Editing a minibinder against the UPF0125 protein DOQ08_01793

The surface that the binder covered on DOQ08_01793, a UPF0125 protein from Pseudomonadales, was made of strands and neighbouring loops, with exposed backbone and hydrophobic side chains lying among charged ones. Every structure and binding outcome described here came from prediction, and nothing was measured.

Target sequence, possibly one domain of the protein: MRVEVAYARPDKQQILEVAVPEGTTALEAVKASGIVDVFPEINPDEIDMGVFGKVVKKPASHVLQEGDRVELYRPLIIDPKQARLNRAKKKA

Starting minibinder of 75 residues: MSEEERRMRAALANIAEEIEKAKSLEEVKKILAEAKKKEGPVSYTIDEDDDGTILITLRATLDDGSTLEQFFKVN

Structure prediction before any mutation:
């Protein structure tokens, strides 16, 4: 099974293709790809991941399909007031 | 590396830096809309999760069909 792992900073983009067994999770694919060796700042246990722009809530349990691309997302520093509104919307 | 690719990498880097300085999601959306108008091959997507997590993909497609991408999360 072939999947891709993608991460980008403003100055550099890297998309790594990795061959993994069927049943491989998003977390396992990220670790197997070697993307952390290219970008040491990535913590695969904490970074947010998506597949084709949709959030992967549990990367350690999310089983990938042939041709999936795991996207590693950089957090934005947004006004704390806005972050509180987002949480309040969820709790309402 | 082509001149187009070098120019587009620099343009995306500038857009990404503007996005990182933004203070609100509304400001981020303005930056993306401006970038799309100014840089013809630039596009973007915004997806919101049930938890209120927002994922933003910024993409540029070059003349040779290759893409440059940036990925951001707002929570």
């Amino acid at each position: 099974m072939r999947v891709e792992v993608a991460y980008a900073r403003p100055d550099k983009q890297q998309i790594l293709e990795v061959a993994v067994p069927e049943g491989t999770t998003a977390l396992e694919a990220v670790k197997a790809s070697g993307i952390v060796d290219v970008f040491p700042e990535i913590n695969p246990d904490e970074i947010d991941m998506g597949v084709f722009g949709k959030v992967v809530k549990k990367p350690a349990s999310h089983v990938l399909q042939e041709g999936d691309r795991v996207e590693l997302y950089r957090p934005l520093i947004i006004d704390p007031k806005q972050a509180r509104l987002n949480r309040a919307k969820k709790k309402a | 590396m082509s001149e187009e690719e070098r120019r587009m990498r620099a343009a995306l880097a500038n857009i990404a830096e503007e996005i990182e300085k933004a203070k609100s999601l509304e400001e981020v959306k303005k930056i993306l809309a401006e970038a799309k108008k100014k840089e013809g091959p630039v596009s973007y997507t915004i997806d919101e999760d049930d938890d209120g997590t927002i994922l933003i993909t910024l993409r540029a497609t070059l003349d040779d069909g290759s893409t440059l991408e940036q990925f951001f999360k707002v929570n």

The binder's third strand ran along the target, with Phe71 and Lys73 making backbone hydrogen bonds to the stretch from target Arg74 to Leu76. Its first helix covered target Pro10 and Leu76, and its other strands met the loop around target Val55. This design was the first parent. Each mutant was compared with the current parent and replaced it only if predicted to bind better.

The mutant with p.Ser24Val, p.Phe71Val and p.Phe72Gln was expected to be a much weaker binder. In the parent, Phe71 lay against target Ala6, Glu71 and Tyr73, Phe72 covered target Leu76, and Ser24 grazed target Ile78. The mutant could not be placed reliably. Losing both aromatic rings was a plausible cause, though no edit was tested alone.

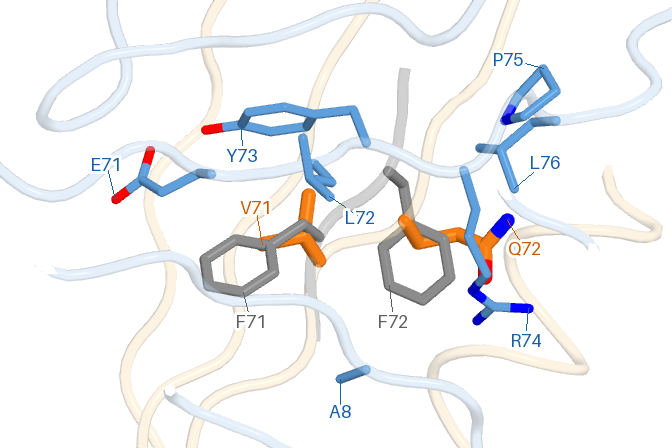
Edits p.Phe71Val and p.Phe72Gln laid onto the parent's pose, with old side chains gray, new ones orange, and target residues including Glu71, Tyr73 and Leu76 blue. Here and below, any dashes link polar atoms that lie close in one sampled model; the description keeps to bonds found in a majority of the models.

Combining p.Ala22Leu, p.Ser24Ile and p.Lys73Gln was predicted to impair binding severely. Binder Ala22 and Ser24 had been peripheral, whereas Lys73 had rested on target Tyr73 and formed a salt bridge with target Asp48. Glutamine lacks the charge for that bridge, which may have mattered, but no dependable model of the complex emerged.

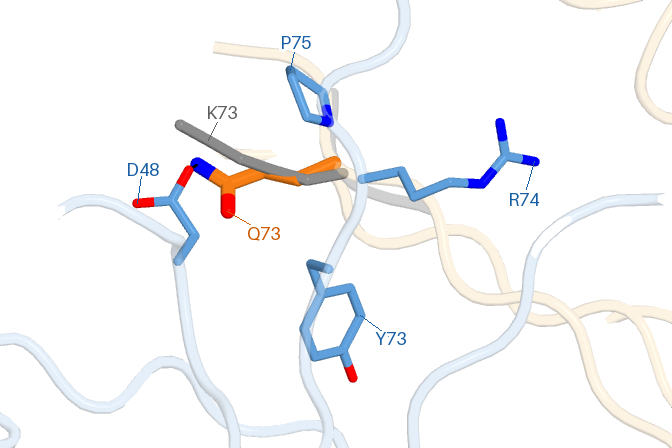
Edit p.Lys73Gln beside target Asp48, Tyr73 and Arg74.

With p.Leu68Thr and p.Phe71Val, the design was expected to be a weaker binder. Its placement was again uncertain. Binder Leu68 had only brushed target Gln13, so suspicion fell on position 71, where a short, branched valine probably could not fill the space of a ring.

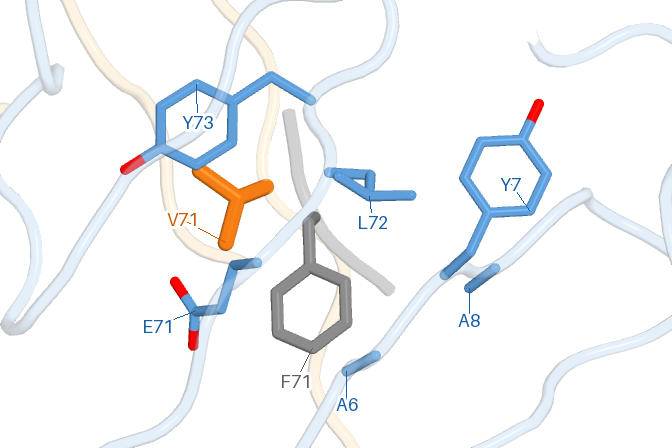
Edit p.Phe71Val near target Ala6, Glu71 and Tyr73.

The edits p.Ala16Asp, p.Thr53Asn and p.Phe71Trp were predicted to improve binding. Binder Asp16 stayed on target Pro10 and added a salt bridge to target Arg74, while Asn53 remained on target Val55. The larger ring of Trp71 kept the old contacts and reached target Tyr7, Ala8 and Gln13, also hydrogen bonding to target Glu71. Elsewhere, binder Asn75 gained a backbone bond to target Leu76, while binder Lys23 and Asp49 lost contacts. Both the new charge pair and the broader ring may have helped. This mutant became the parent.

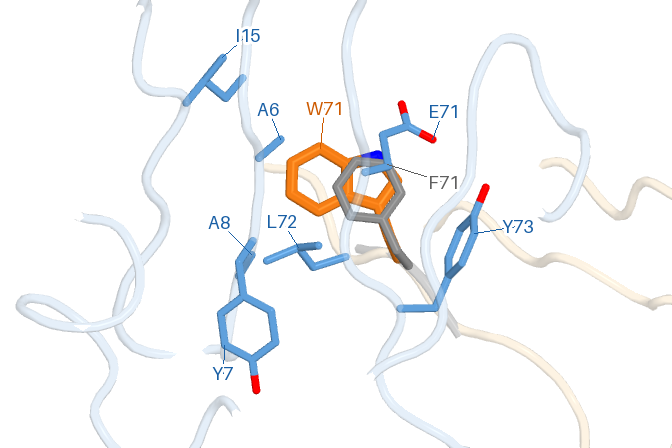
Edit p.Phe71Trp among target Ala6, Tyr7, Ala8, Glu71 and Tyr73.

Together, p.Arg9Met, p.Trp71Phe and p.Phe72Tyr were predicted to leave binding about the same. Binder Met9 touched target Asp11 without arginine's hydrogen bond, Phe71 gave up tryptophan's extra reach, and Tyr72 kept target Leu76 but left target Arg74. Either phenylalanine was adequate at position 71 or the other edits compensated. The parent was retained.

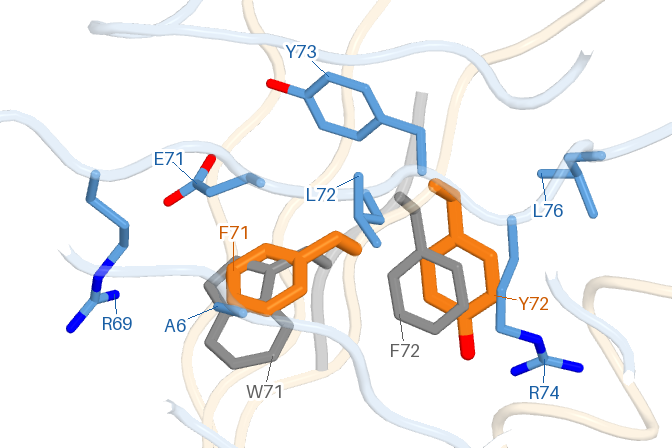
Edits p.Trp71Phe and p.Phe72Tyr with target Ala6, Glu71, Tyr73, Arg74 and Leu76.

On its own, p.Glu20Asn was expected to give an equally good binder. The salt bridge to target Arg74 disappeared, and the shorter asparagine only skimmed target Pro75 and Leu76. That bridge therefore seemed dispensable, perhaps because binder Asp16 already paired with the same arginine. The edit was not kept.

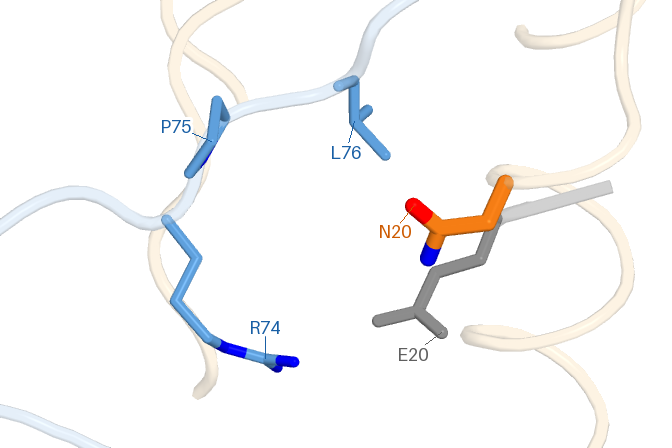
Edit p.Glu20Asn near target Arg74, Pro75 and Leu76.

The mutant carrying p.Glu20Gln and p.Asp47Asn was expected to be a stronger binder. Binder Gln20 exchanged the salt bridge for contact with target Leu76. Asn47 hydrogen bonded to the backbone of target Gly53, where aspartate had found no steady partner, and binder Arg9 settled against target Asp11. An amide can donate a hydrogen bond where a carboxylate cannot, which may explain part of the gain. Both edits passed into the new parent.

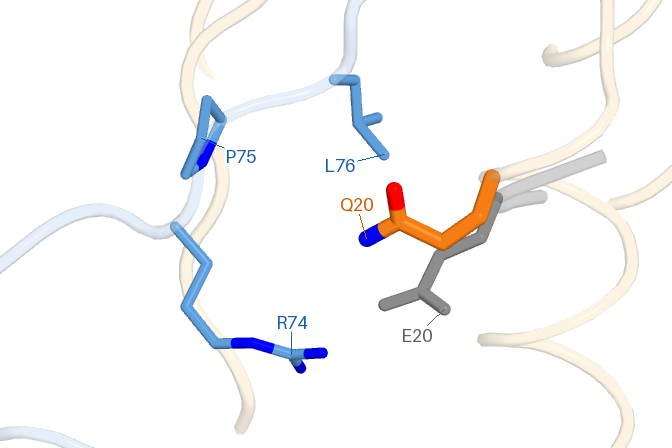
Edit p.Glu20Gln near target Arg74, Pro75 and Leu76.

Introducing p.Asn47His and p.Ile56Asn was predicted to impair binding greatly. Binder His47 lost the bond to target Gly53, and binder Asp49 and Asp51 lost their interactions with target Lys54, Val55 and Lys57. Position 56 hardly met the target in either form, although a polar replacement for isoleucine might have disturbed the binder's own fold.

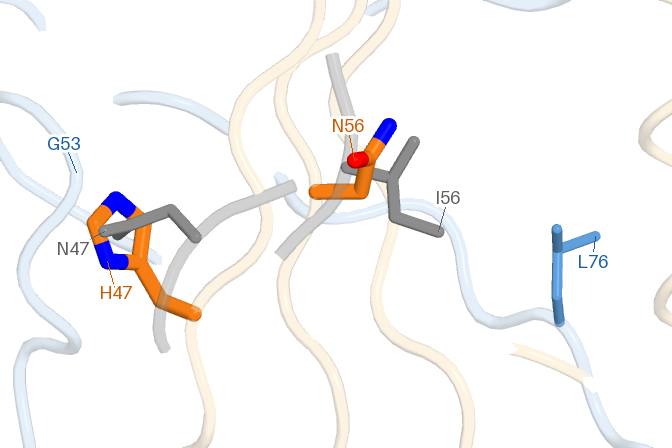
Edits p.Asn47His and p.Ile56Asn with target Gly53 and Leu76.

The single edit p.Asn53Phe left predicted binding essentially unchanged. Phenylalanine leaned on target Val55, as asparagine and threonine had before it. The extra hydrophobic bulk found no new partner, suggesting a tolerant position, and the parent kept Asn53.

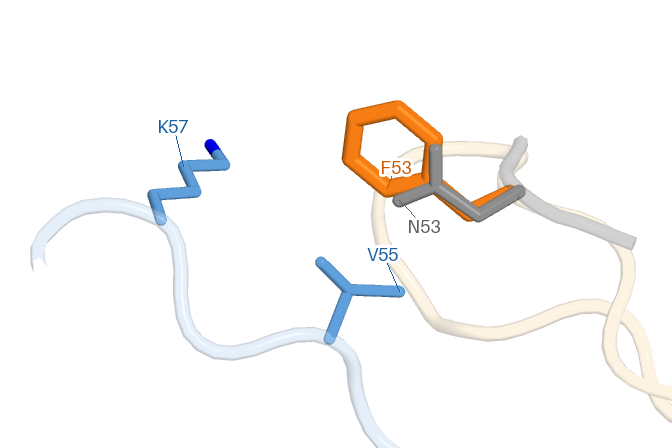
Edit p.Asn53Phe beside target Val55 and Lys57.

A mutant with p.Asp16Pro, p.Asp51Ile and p.Val74Met was expected to be a weaker binder. Replacing the aspartates removed salt bridges to target Arg74 and Lys57, although Ile51 still touched that lysine. Binder Met74 held target Leu76 but not Ile78, and binder Asn47 lost its hydrogen bond. Proline may also have strained the first helix, leaving several possible causes.

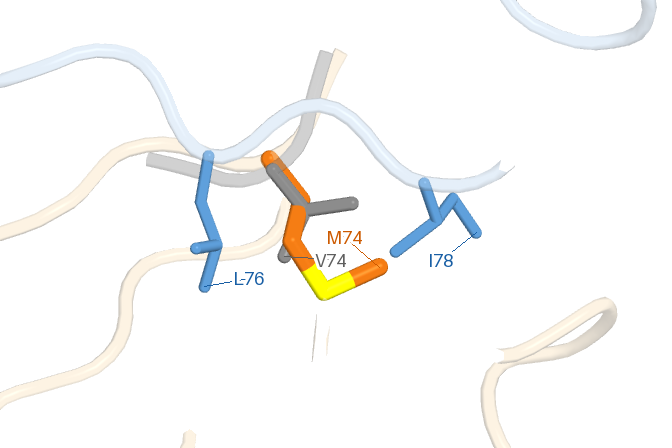
Edit p.Val74Met beside target Leu76 and Ile78.

The combination of p.Arg9Glu, p.Asp50Gln and p.Asn75Gln was predicted to impair binding. Binder Glu9 lost arginine's hydrogen bonds to the backbone of target Pro10 and Asp11, and put a negative charge near that aspartate. Gln50 lost a salt bridge to target Lys54. Gln75 gained contacts with target Asp48 and Pro75, but any benefit was apparently outweighed.

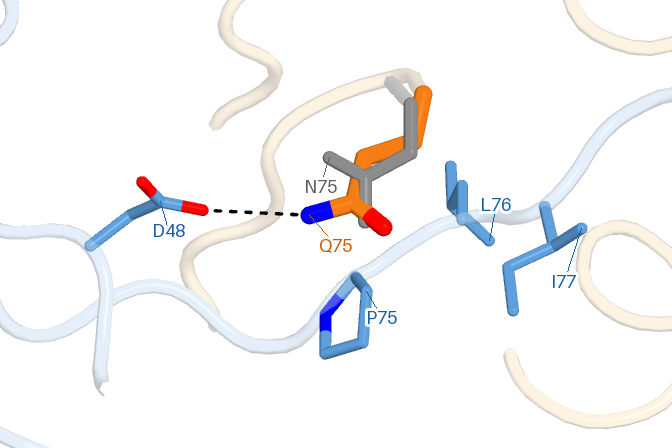
Edit p.Asn75Gln with target Asp48, Pro75 and Leu76.

Making p.Leu55Phe, p.Glu69Ile and p.Gln70Tyr was expected to yield a far weaker binder. Binder Phe55 shifted from target Gly53 and Lys54 toward Asp48, while Ile69 preserved the backbone bond to target Gln13. Tyr70 engaged target Ala8, Arg9 and Pro10 but dropped the hydrogen bond to target Arg74, and the binder's own Arg9 lost its hold on target Pro10 and Asp11. The bulky rings may have crowded the interface.

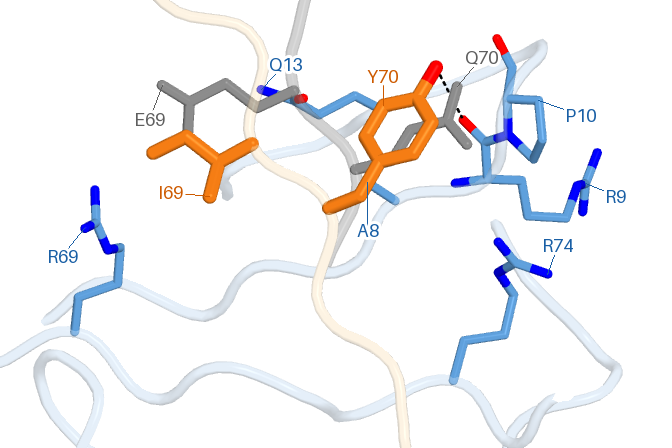
Edits p.Gln70Tyr and p.Glu69Ile with target Ala8, Arg9, Pro10, Gln13 and Arg74.

The edits p.Lys23Met, p.Ser24Gln and p.Lys73Val were predicted to impair binding sharply. No trustworthy bound arrangement was found. The two binder loop residues had made only glancing contacts, so the loss of binder Lys73 and its bridge to target Asp48 was again the likeliest cause, though both mutants lacking this lysine also changed Ser24.

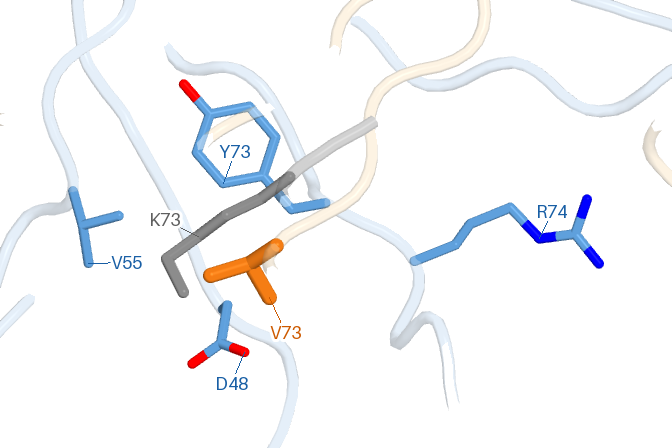
Edit p.Lys73Val among target Asp48, Val55 and Tyr73.

With p.Asp49Asn alone, the mutant was expected to be a weaker binder. The aspartate had lain against target Lys54 and hydrogen bonded to the backbone of target Val55. Asparagine bonded to target Gly53 instead, and the bridge from binder Asp51 to target Lys57 vanished. A negative charge probably suited this lysine-rich loop and helped position the neighbouring binder residues.

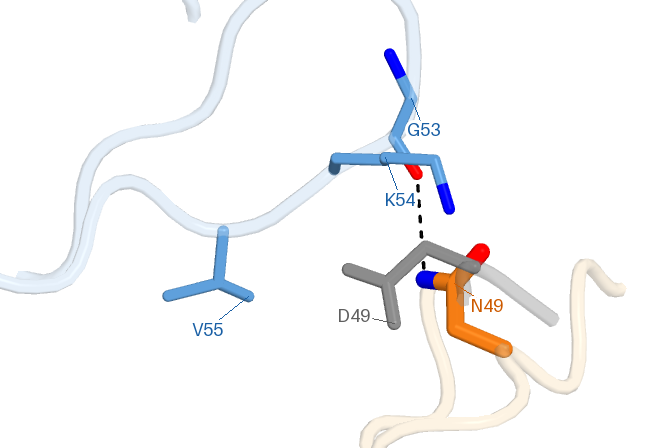
Edit p.Asp49Asn beside target Gly53, Lys54 and Val55.

Pairing p.Phe72Tyr with p.Asn75Gln was predicted to improve binding. Binder Tyr72 stayed on target Leu76 while losing contact with target Arg74. Gln75 lay against target Pro75 and extended the backbone pairing from target Leu76 to Ile78, a plausible source of the gain. This mutant became the parent. Both edits had appeared in discarded mutants, a reminder that a group's result need not apply to each member.

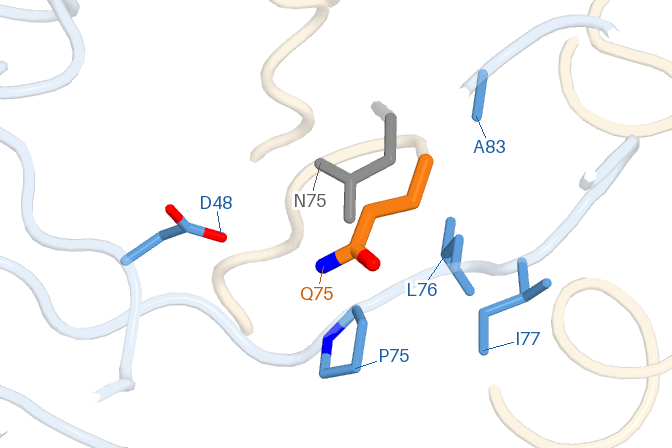
Edit p.Asn75Gln with target Asp48, Pro75, Leu76 and Ile77.

The mutant bearing p.Arg9Leu and p.Gln20Glu was expected to be a weaker binder. Binder Glu20 regained the bridge to target Arg74 and still touched target Leu76, as binder Val28 now did too. However, Leu9 had no stable contact, and binder Ala13 and Gln70 came away from target Pro10. Loosening around that loop seemed to cost more than the bridge returned.

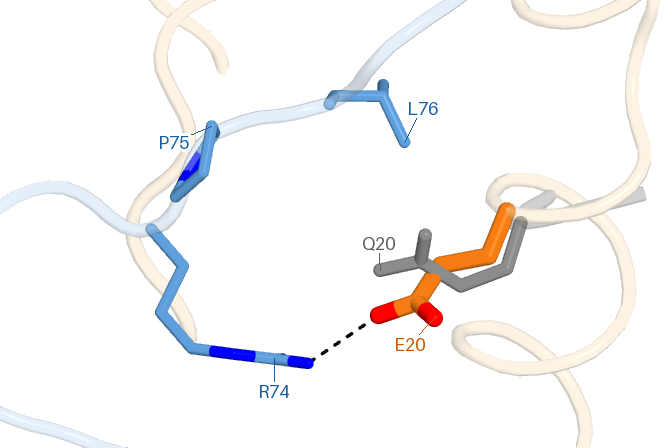
Edit p.Gln20Glu near target Arg74, Pro75 and Leu76.

Taken together, p.Asp16Asn, p.Ala22Ser and p.Asp49Ala were predicted to impair binding heavily. Binder Asn16 reduced the salt bridge with target Arg74 to a hydrogen bond, and Ser22 remained marginal. Ala49 let go of target Lys54 and Val55, and binder Asp51 again lost its bridge. Removing both acids probably outweighed a new contact between binder Val28 and target Leu76.

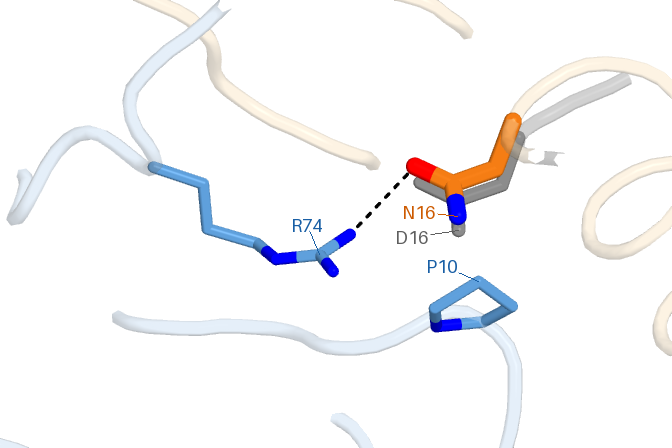
Edit p.Asp16Asn beside target Pro10 and Arg74.

The lone edit p.Glu69Tyr was expected to make a stronger binder. The backbone bond to target Gln13 persisted, and the ring reached target Ile15, probably covering hydrophobic surface that glutamate had left unused. Binder Leu25 also met target Ile78, while binder Gln70 left target Ala8. Tyr69 was carried into the new parent.

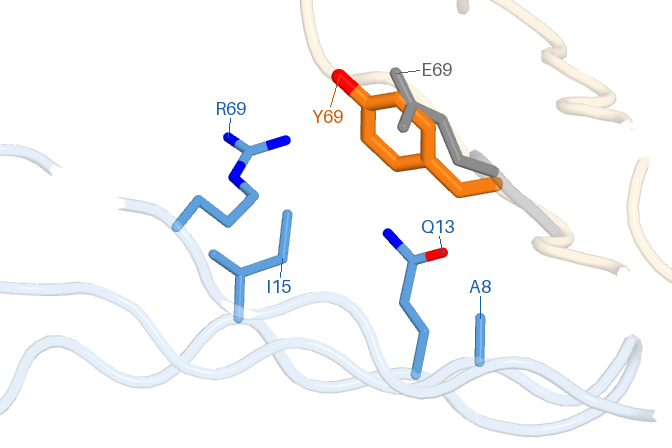
Edit p.Glu69Tyr among target Ala8, Gln13, Ile15 and Arg69.

Adding p.Ile19Leu, p.Leu55Ala and p.Gln70Leu was predicted to improve binding. Binder Leu19 stayed on target Leu76, and the small Ala55 touched only target Tyr73. Leu70 gave up glutamine's hydrogen bonds and nestled against target Ala8, Arg9 and Pro10. Binder Gln20 moved from target Leu76 to a bond with the backbone of Pro75, and binder Asn47 and Asp51 gained contact with target Gly53 and Lys57, while binder Leu25 and Asp49 lost contacts. Less bulk at position 55 may have let the surfaces settle together, but no edit was isolated. All three were kept.

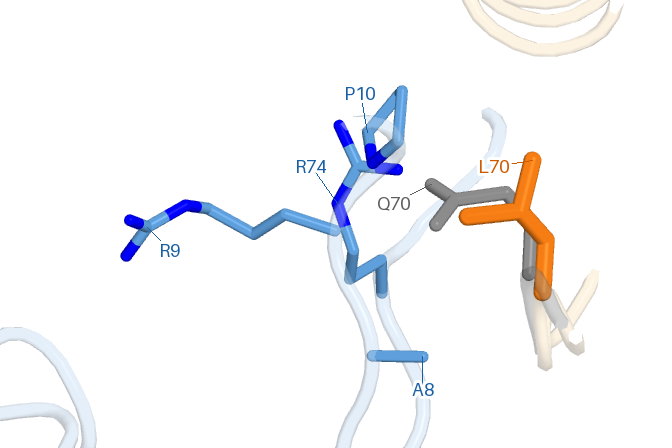
Edit p.Gln70Leu with target Ala8, Arg9, Pro10 and Arg74.

That mutant was the best design overall. It had a confidently modelled interface and was expected to be a much stronger binder than the starting design.

Its sequence: MSEEERRMRAALANIDEELQKAKSLEEVKKILAEAKKKEGPVSYTINEDDDGNIAITLRATLDDGSTLYLWYKVQ

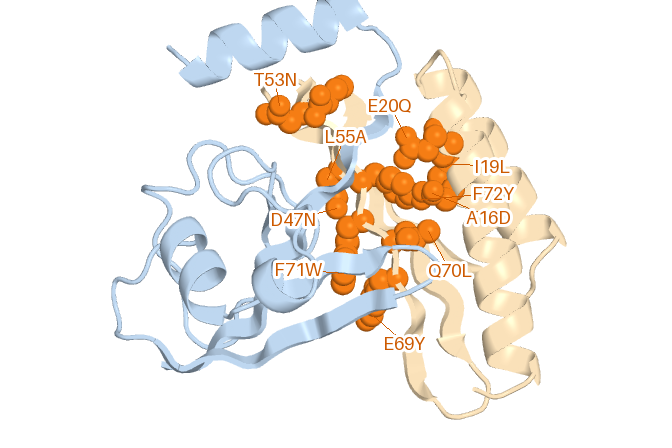
The whole final complex, with the target pale blue, the binder pale orange, and side chains that differ from the start as orange spheres.

Against this target, the predictions favored a binder strand paired with the target backbone from Arg74 to Asp79. Along that strand they favored an aromatic residue at position 71 over target Ala6, Glu71 and Tyr73, lysine at 73 facing target Asp48, and tyrosine at 69 reaching target Ile15, the only gain traced to a single edit. Leucine at 70 and glutamine at 75 belonged to favorable combinations, while binder Leu19, Val28, Tyr72 and Val74 covered the hydrophobic patch of target Leu76 and Ile78.

On the flanks, the favored designs had arginine at 9 by target Pro10 and Asp11, aspartate at 16 against target Arg74, and neutral amides at 20 and 47 bonding to target backbone. They also retained the acids at 49 to 51 near target Lys54 and Lys57, although binder Asp49 was no longer a steady contact in the best design. Position 53 tolerated quite different side chains.

The predictions argued directly against replacing binder Asp49 with its amide. With less certainty, because these edits came in groups, they disfavored valine at 71, removal of Lys73, glutamate or leucine at 9, proline or asparagine at 16, histidine at 47 with asparagine at 56, and aromatic rings at both 55 and 70.